The target is a prokaryotic metallothionein from bacteria.

Target sequence: MAICATCGNDYDKAFTVTWPDGRSATFDSVECAAMQLAPECGHCGCRILGHGIETDDGMFCCAHCARKDTNADVNDRYPVPAGA

Starting minibinder sequence: SPQERREREYDRLFVALKRLQNAVVFLILGLLDLRGNRERFREIMREFRAAKRLLRELRREIREAGLENSEELNEVIRQIEELMRIFEREARRQ

Structure prediction before any mutation:
Amino acid sequence: MAICATCGNDYDKAFTVTWPDGRSATFDSVECAAMQLAPECGHCGCRILGHGIETDDGMFCCAHCARKDTNADVNDRYPVPAGA
Amino acid sequence: SPQERREREYDRLFVALKRLQNAVVFLILGLLDLRGNRERFREIMREFRAAKRLLRELRREIREAGLENSEELNEVIRQIEELMRIFEREARRQ
């Protein structure tokens, strides 16, 4: 039994995601995990459930969104890891 | 400029379609994890009906903007419609 970090439900089949730095989060469903963990497209704001497009300017769901955003920026941030 | 306005209108419609596509995917994920929760099912069905209405509205806007022949917009629309068919099939199994 464990409490979902997204919806608060106590579920006996909940699963836990653990990062290499020791952080963890527990979820009762793929939907709840995706709502919490999936990166957002830097242009359209949708949750990215696949690999997406990782640039120095951020994560994007598709080429259209990446083109719209990358023209504006000198890159001063590094990409964060996307869900593997 | 008029070119910039057209590009912003195109982008607005593209973004709206992508966000709608994303919403339908999450509705499907919600169906797959219902576990017999009838209240959640009714909520998901209400949201799905709203998504269908929004797609009709976006298609109208695309036509009114003269963009009905855009291959890129039409491809996203086809993907949304396919997801909606998947949703309907899964909803019947519930």
């Amino acid at each position: 039994m464990a409490i979902c970090a997204t919806c608060g439900n106590d579920y006996d089949k909940a699963f836990t995601v653990t990062w290499p730095d020791g952080r963890s989060a527990t979820f009762d469903s793929v939907e709840c995990a995706a709502m919490q963990l999936a990166p957002e497209c830097g242009h359209c704001g949708c949750r990215i459930l696949g690999h997406g497009i990782e640039t120095d300017d951020g994560m994007f769901c598709c080429a259209h969104c990446a083109r719209k955003d990358t023209n504006a920026d000198v890159n001063d941030r590094y990409p964060v890891p996307a869900g593997a | 400029s008029p070119q910039e306005r057209r590009e912003r209108e195109y982008d607005r419609l593209f973004v709206a379609l992508k966000r709608l596509q994303n919403a339908v995917v999450f509705l499907i994920l919600g169906l797959l994890d219902l576990r017999g929760n009838r209240e959640r099912f009714r909520e998901i069905m209400r949201e799905f009906r709203a998504a269908k209405r929004l797609l009709r509205e976006l298609r109208r806007e695309i036509r009114e903007a003269g963009l009905e022949n855009s291959e890129e917009l039409n491809e996203v629309i086809r993907q949304i419609e396919e997801l909606m068919r998947i949703f309907e099939r899964e909803a019947r199994r519930q």

All structures and changes in binding described here are computed predictions, not laboratory measurements.

## Round 1: Phe14Thr

The binder's Phe14, in its first helix, rests against the target's Cys62 and His64. The predicted outcome of Phe14Thr is a loss of binding, so the starting design stays. Threonine still reaches His64 but not Cys62. Although the binder's Lys18 and Phe26 pick up contacts, these apparently cannot replace the broad surface of an aromatic ring.

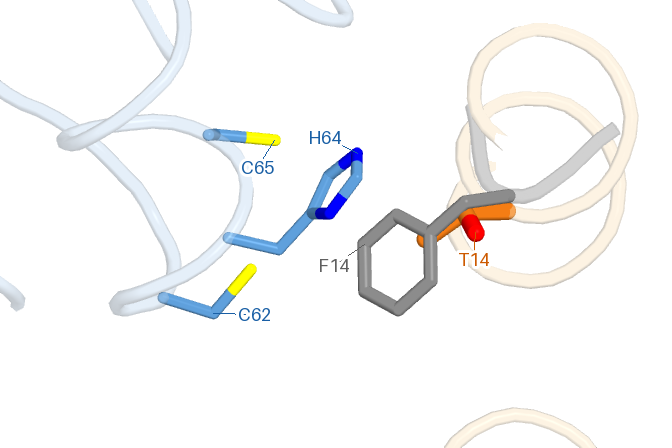
Phe14Thr near the target's Cys62, His64 and Cys65, with the old side chain gray, the new one orange and target residues blue. Only one of the repeated predictions is pictured each time, with dashes for its possible hydrogen bonds; a bond that most other predictions lack is treated as absent in the text.

## Round 2: Asp11Leu, Asp33Arg and Arg40Glu

The binder's Asp11 hydrogen-bonds to the target's His43 and His64, its loop residue Asp33 sits by the target's Ser29 and like-charged Asp28, and its Arg40 forms a salt bridge with the target's Glu31. Placed in the starting design, these edits shift predicted binding sharply downward and are dropped. No reliable bound arrangement emerges. Removing the hydrogen bonds and pointing an acid at Glu31 could both contribute.

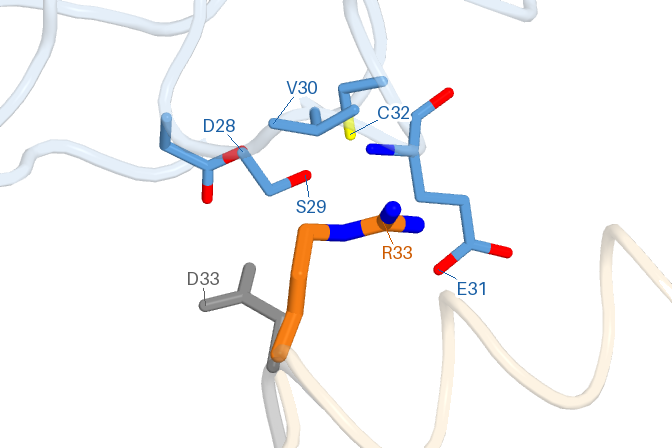
Asp33Arg overlaid on the earlier pose, near the target's Asp28, Ser29 and Glu31.

## Round 3: Leu54Arg

Leu54, in the binder's second helix, has no lasting contact with the target. With Leu54Arg, predicted binding stays about where it was, and the edit is not kept. Arginine makes no lasting contact either, which probably explains why such different chemistry matters so little.

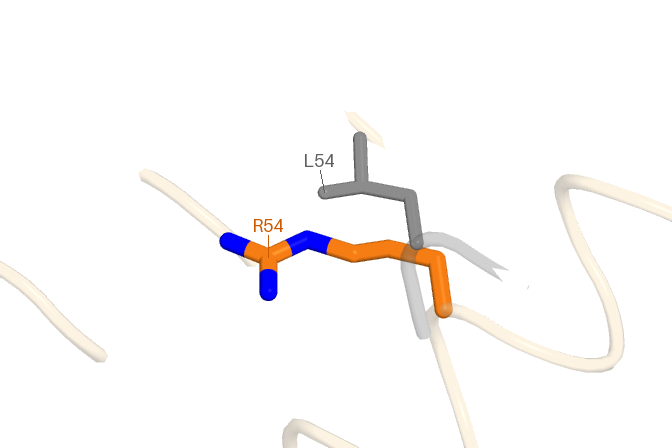
Leu54Arg, with no target residue close enough to draw.

## Round 4: Glu72Thr

Glu72, in the binder's third helix, only grazes the target's His64 and Arg67. If the binder acquires Glu72Thr, the complex is expected to be less stable, so glutamate stays. Threonine has no consistent contact with the target. Charges attract even without close packing, so the edit may remove a useful pull toward Arg67.

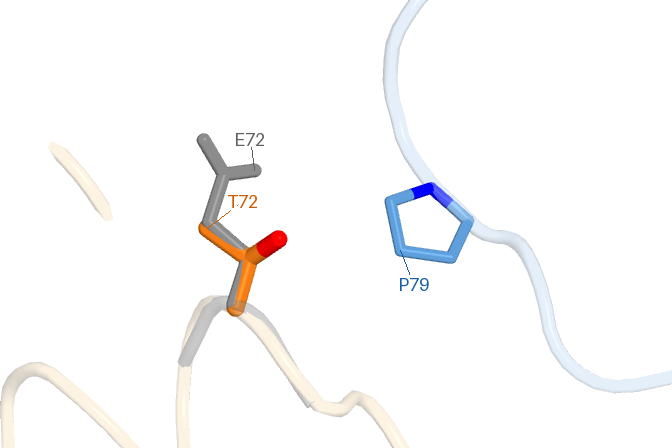
Glu72Thr and the target's Pro79, with the old binder overlaid on the new pose.

## Round 5: Asn22Gln, Leu29Ile and Asp33His

The binder's Asn22 lies against the target's Cys46 and Arg47 and hydrogen-bonds to the Arg47 backbone. The binder's Leu29 and Asp33 touch the target's Glu31 and Ser29, respectively. The computed change in binding is a decrease, and the edits are discarded. The binder's placement becomes uncertain. Glutamine's extra carbon might misalign the backbone hydrogen bond, but any of the three edits could be responsible.

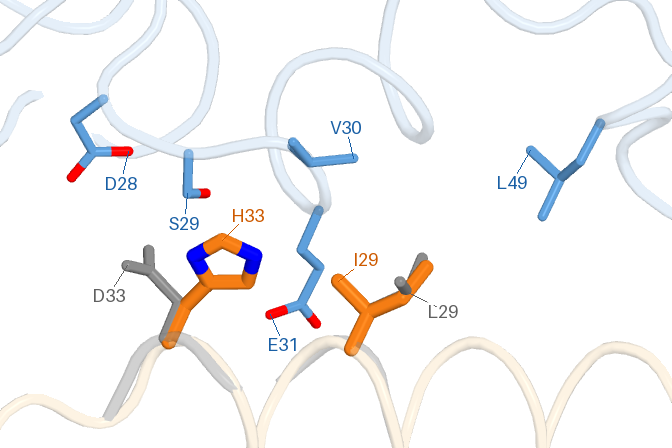
Asp33His and Leu29Ile overlaid on the earlier pose, near the target's Asp28, Ser29, Val30 and Glu31.

## Round 6: Lys18Leu, Gly30Lys and Leu32Met

All three positions are in the binder's first helix. Lys18 skims the target's Cys44, Cys46, Cys61 and Cys62, Gly30 hardly reaches the target's Glu31, and Leu32 makes no lasting contact. The outcome for predicted binding is an improvement, and this becomes the best design so far.

Leu18 now settles against Cys44, Cys61 and Cys62, Lys30 lies along Glu31, and Met32 stays out of contact. Nearby, the binder's Arg19 gains contact with the target's Cys46, while the binder's Phe14 loses Cys62. A compact nonpolar side chain plausibly fits this sulfur-rich patch better than a flexible lysine, and a positive charge suits Glu31, though no edit can take the credit alone.

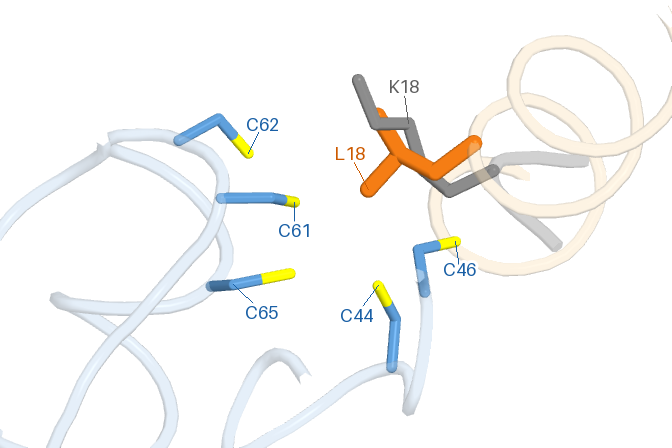
Lys18Leu beside the target's Cys44, Cys46, Cys61, Cys62 and Cys65.

## Round 7: Leu18Val, Phe26Ile and Arg35Lys

The binder's Leu18 covers the cysteine patch, and its Phe26 nestles among the target's Glu31, Ala34, Met35, Arg47 and Leu49. Its loop residue Arg35 leans on the target's Tyr11 and hydrogen-bonds to the target's backbone at Asp28. Introduced into the best design so far, the edits shift modelled binding very unfavorably and are rejected. No dependable pose remains. Each replacement is smaller, so the binder may no longer fill these sites.

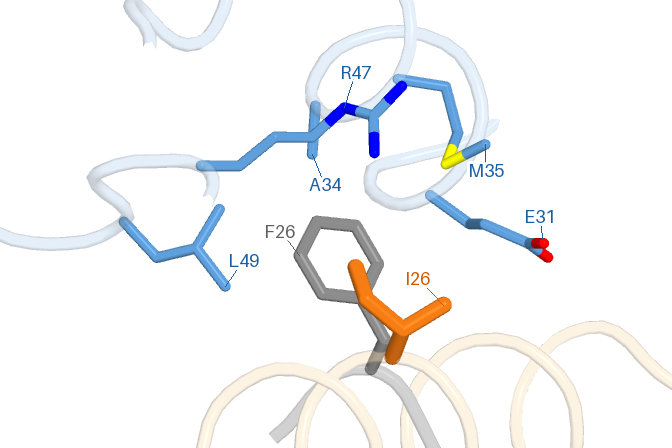
Phe26Ile among the target's Glu31, Ala34, Met35, Arg47 and Leu49.

## Round 8: Val15Ser

The binder's Val15, a helical turn from Leu18, presses against the target's Cys44. With Val15Ser, predicted binding goes down steeply, so valine stays. The variant cannot be placed on the target with confidence. This lone edit suggests that the cysteine patch needs nonpolar cover here, which a small, polar serine cannot give.

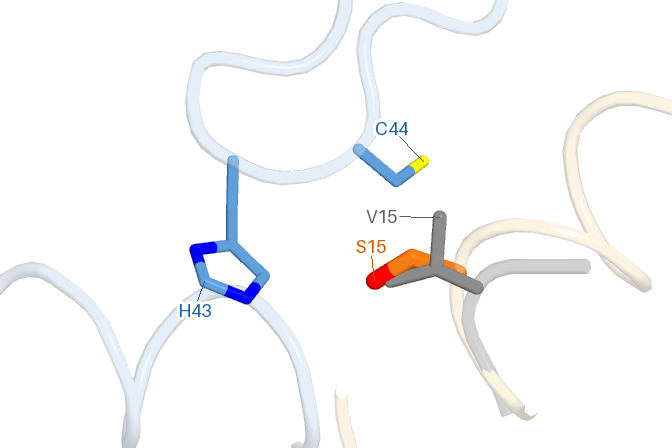
Val15Ser beside the target's His43 and Cys44.

## Round 9: Leu18Lys, Asp33His and Val76Leu

The binder's Leu18 sits on the target's cysteines, its Asp33 touches the target's Ser29, and its Val76, in the third helix, has no regular target partner. With these edits, the complex is predicted to be much less stable, and none is kept.

His33 gains a hydrogen bond to the target's Asp28 and Leu76 remains out of contact, but Lys18 only brushes the cysteines. The binder's Arg40 also loses its salt bridge to the target's Glu31. Poorer packing at position 18 is a likely cause, though it is not isolated here.

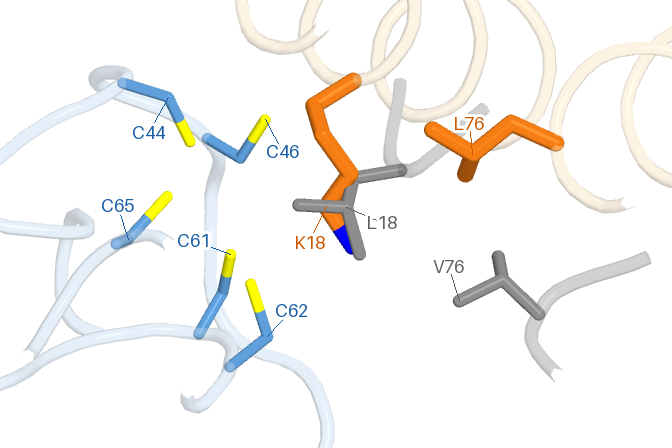
Leu18Lys and Val76Leu, with the target's Cys44, Cys46, Cys61, Cys62 and Cys65.

## Round 10: Asp33Lys

This edit reverses the charge of the binder's Asp33, which rests on the target's Ser29. The predicted change in binding is essentially none, and aspartate stays. Lys33 keeps the Ser29 contact and forms a salt bridge with the target's Glu31, while the binder's Arg40 loses its own bridge to that residue. One pairing seems simply to replace another.

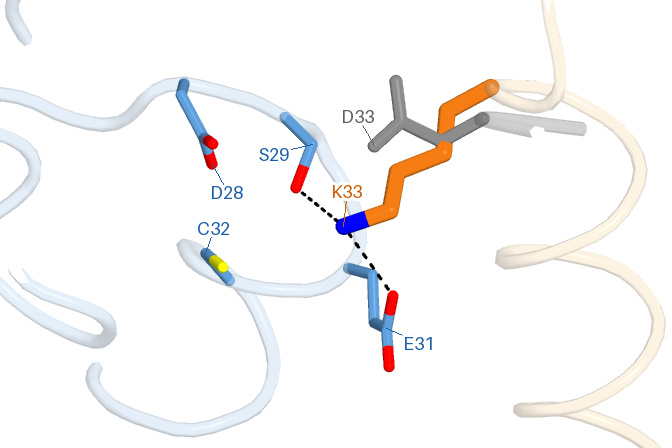
Asp33Lys near the target's Asp28, Ser29, Glu31 and Cys32.

## Round 11: Phe26Glu, Leu29Tyr and Glu72Trp

The binder's Phe26 and Leu29 both touch the target's Glu31, with the ring also covering the target's Ala34, Met35 and Leu49. The binder's Glu72 now forms a salt bridge with the target's Arg67. The modelled outcome is a large loss of binding, and the edits are dropped. The new contacts are too uncertain to read. An acid is probably unwelcome among nonpolar groups and beside Glu31, and tryptophan cannot preserve a salt bridge.

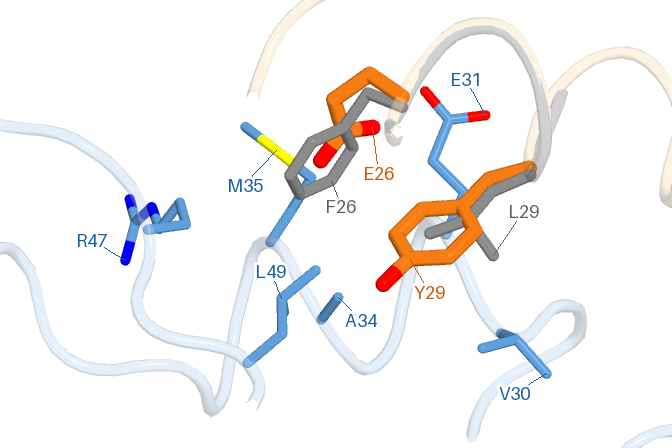
Phe26Glu and Leu29Tyr overlaid on the earlier pose, near the target's Val30, Glu31, Met35 and Leu49.

## Round 12: Arg19His, Phe26His and Arg35Gln

The binder's Arg19 and Arg35 hydrogen-bond to the target's backbone at Cys44 and Asp28, respectively, while its Phe26 occupies the site around the target's Met35. Added to the best design so far, these edits push predicted binding far lower and are not retained. No convincing pose results. The shorter replacements for arginine may miss the backbone, and histidine offers a smaller, more polar ring than phenylalanine.

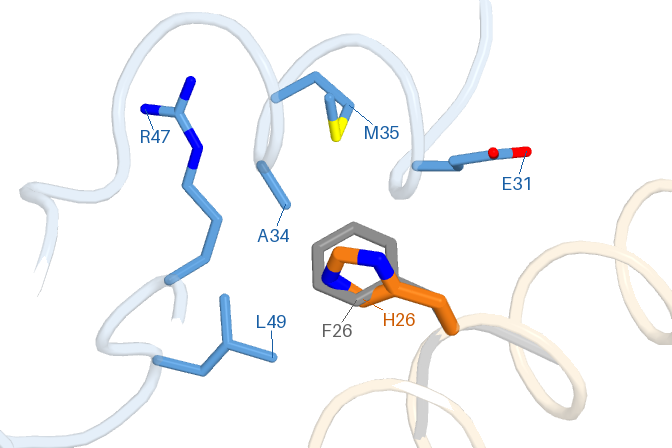
Phe26His overlaid on the earlier pose, among the target's Glu31, Ala34, Met35, Arg47 and Leu49.

## Round 13: Asn22Trp

The binder's Asn22 touches the target's Cys46 and hydrogen-bonds to the target's backbone at Arg47. With Asn22Trp, computed binding falls sharply, so asparagine stays. The variant has no well-defined position on the target. Tryptophan is probably too bulky for this spot and poorly shaped to reproduce the hydrogen bond.

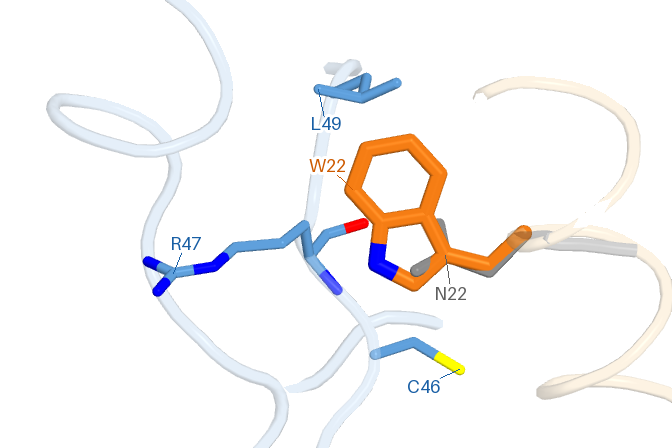
Asn22Trp overlaid on the earlier pose, beside the target's Cys46, Arg47 and Leu49.

## Round 14: Leu34Pro

Leu34 lies in the loop after the binder's first helix and makes no persistent target contact. Once the binder acquires Leu34Pro, the complex is expected to be more stable, making this the best design so far.

Proline itself only grazes the target's Tyr11, but the contacts around it change. The binder's Leu29 reaches the target's Val30, and its Arg35 packs against the target's Asp28. The binder's Lys30 takes over the salt bridge to the target's Glu31 from Arg40, while its Asp33 leaves the target's Ser29. Proline restricts the backbone, so it may hold the loop in a shape that presents its neighbors better.

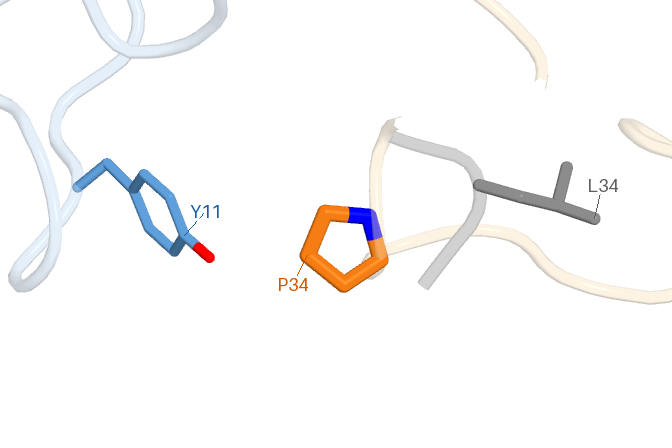
Leu34Pro near the target's Tyr11, with the old binder overlaid on the new pose.

## Round 15: Leu18Lys, Lys30Phe and Leu54Arg

The binder's Leu18 covers the cysteine patch, its Lys30 pairs with the target's Glu31, and its Leu54 is out of contact. The predicted binding change is a large decrease, and the edits are discarded.

Lys18 again scarcely meets the cysteines. Phe30 lies against the target's Glu31 and Met35 but cannot form a salt bridge, and the bridge from the binder's Glu72 to the target's Arg67 also disappears. Since Leu54Arg alone changes little in round 3, positions 18 and 30 are the likelier causes.

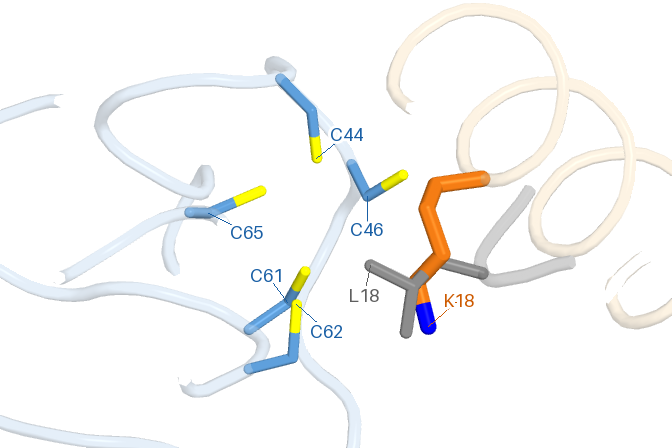
Leu18Lys beside the target's Cys44, Cys46, Cys61, Cys62 and Cys65.

## Round 16: Asn22Tyr

The binder's Asn22 still meets the target at Cys46 and hydrogen-bonds to its Arg47 backbone. The predicted outcome of Asn22Tyr is a heavy loss of binding, so the edit is not kept. Tyrosine packs against both residues but lacks the hydrogen bond. The binder's Phe26 also loses contact with Arg47, and its Lys30 loses the salt bridge to the target's Glu31. As with tryptophan, a large ring seems to disrupt a close polar fit.

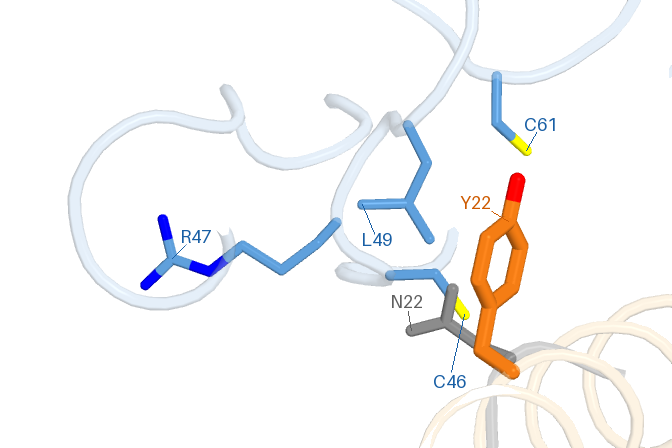
Asn22Tyr near the target's Cys46, Arg47, Leu49 and Cys61.

## The resulting design

The overall best comes from round 14. It carries Lys18Leu, Gly30Lys, Leu32Met and Leu34Pro, and its predicted binding is far better than the starting design's.

Final sequence: SPQERREREYDRLFVALLRLQNAVVFLILKLMDPRGNRERFREIMREFRAAKRLLRELRREIREAGLENSEELNEVIRQIEELMRIFEREARRQ

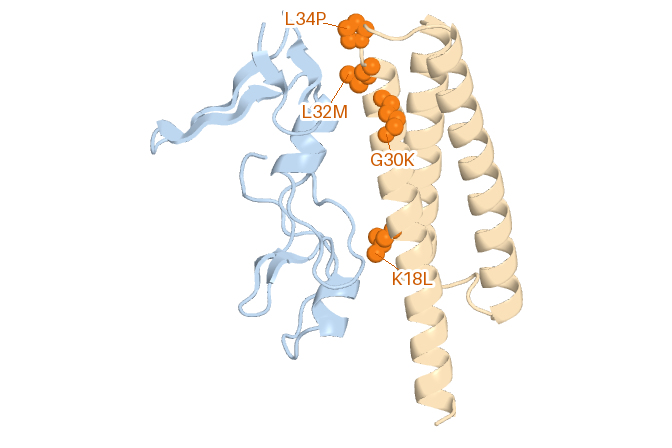
The whole final complex, with the target pale blue, the binder pale orange and side chains that differ from the start as orange spheres.

## What this target wants

The predictions favor a binder whose first helix lays nonpolar side chains across the target's cysteine-rich surface: Phe14 against His64, Val15 against Cys44, and Leu18 against Cys44, Cys61 and Cys62. Farther along, they favor the binder's Phe26 against the target's Ala34 and Met35, with a compact Asn22 in between to hydrogen-bond to the target's Arg47 backbone. Single edits support positions 14, 15 and 22, while the case for 18 and 26 rests on combined edits.

Around this core, the favored design matches polar groups to the target. The binder's Asp11 meets the target's His43 and His64, its Arg19 and Arg35 reach the target's backbone, and its Lys30 and Glu72 pair with the target's Glu31 and Arg67. Proline at binder position 34 improves predicted binding, probably by shaping the loop.

The predictions argue against small polar residues at binder positions 14 and 15, large rings at 22 and threonine at 72. Less directly, they also disfavor lysine at 18 and smaller or more polar residues at 26. A new salt bridge that merely displaces an existing one brings no predicted gain here.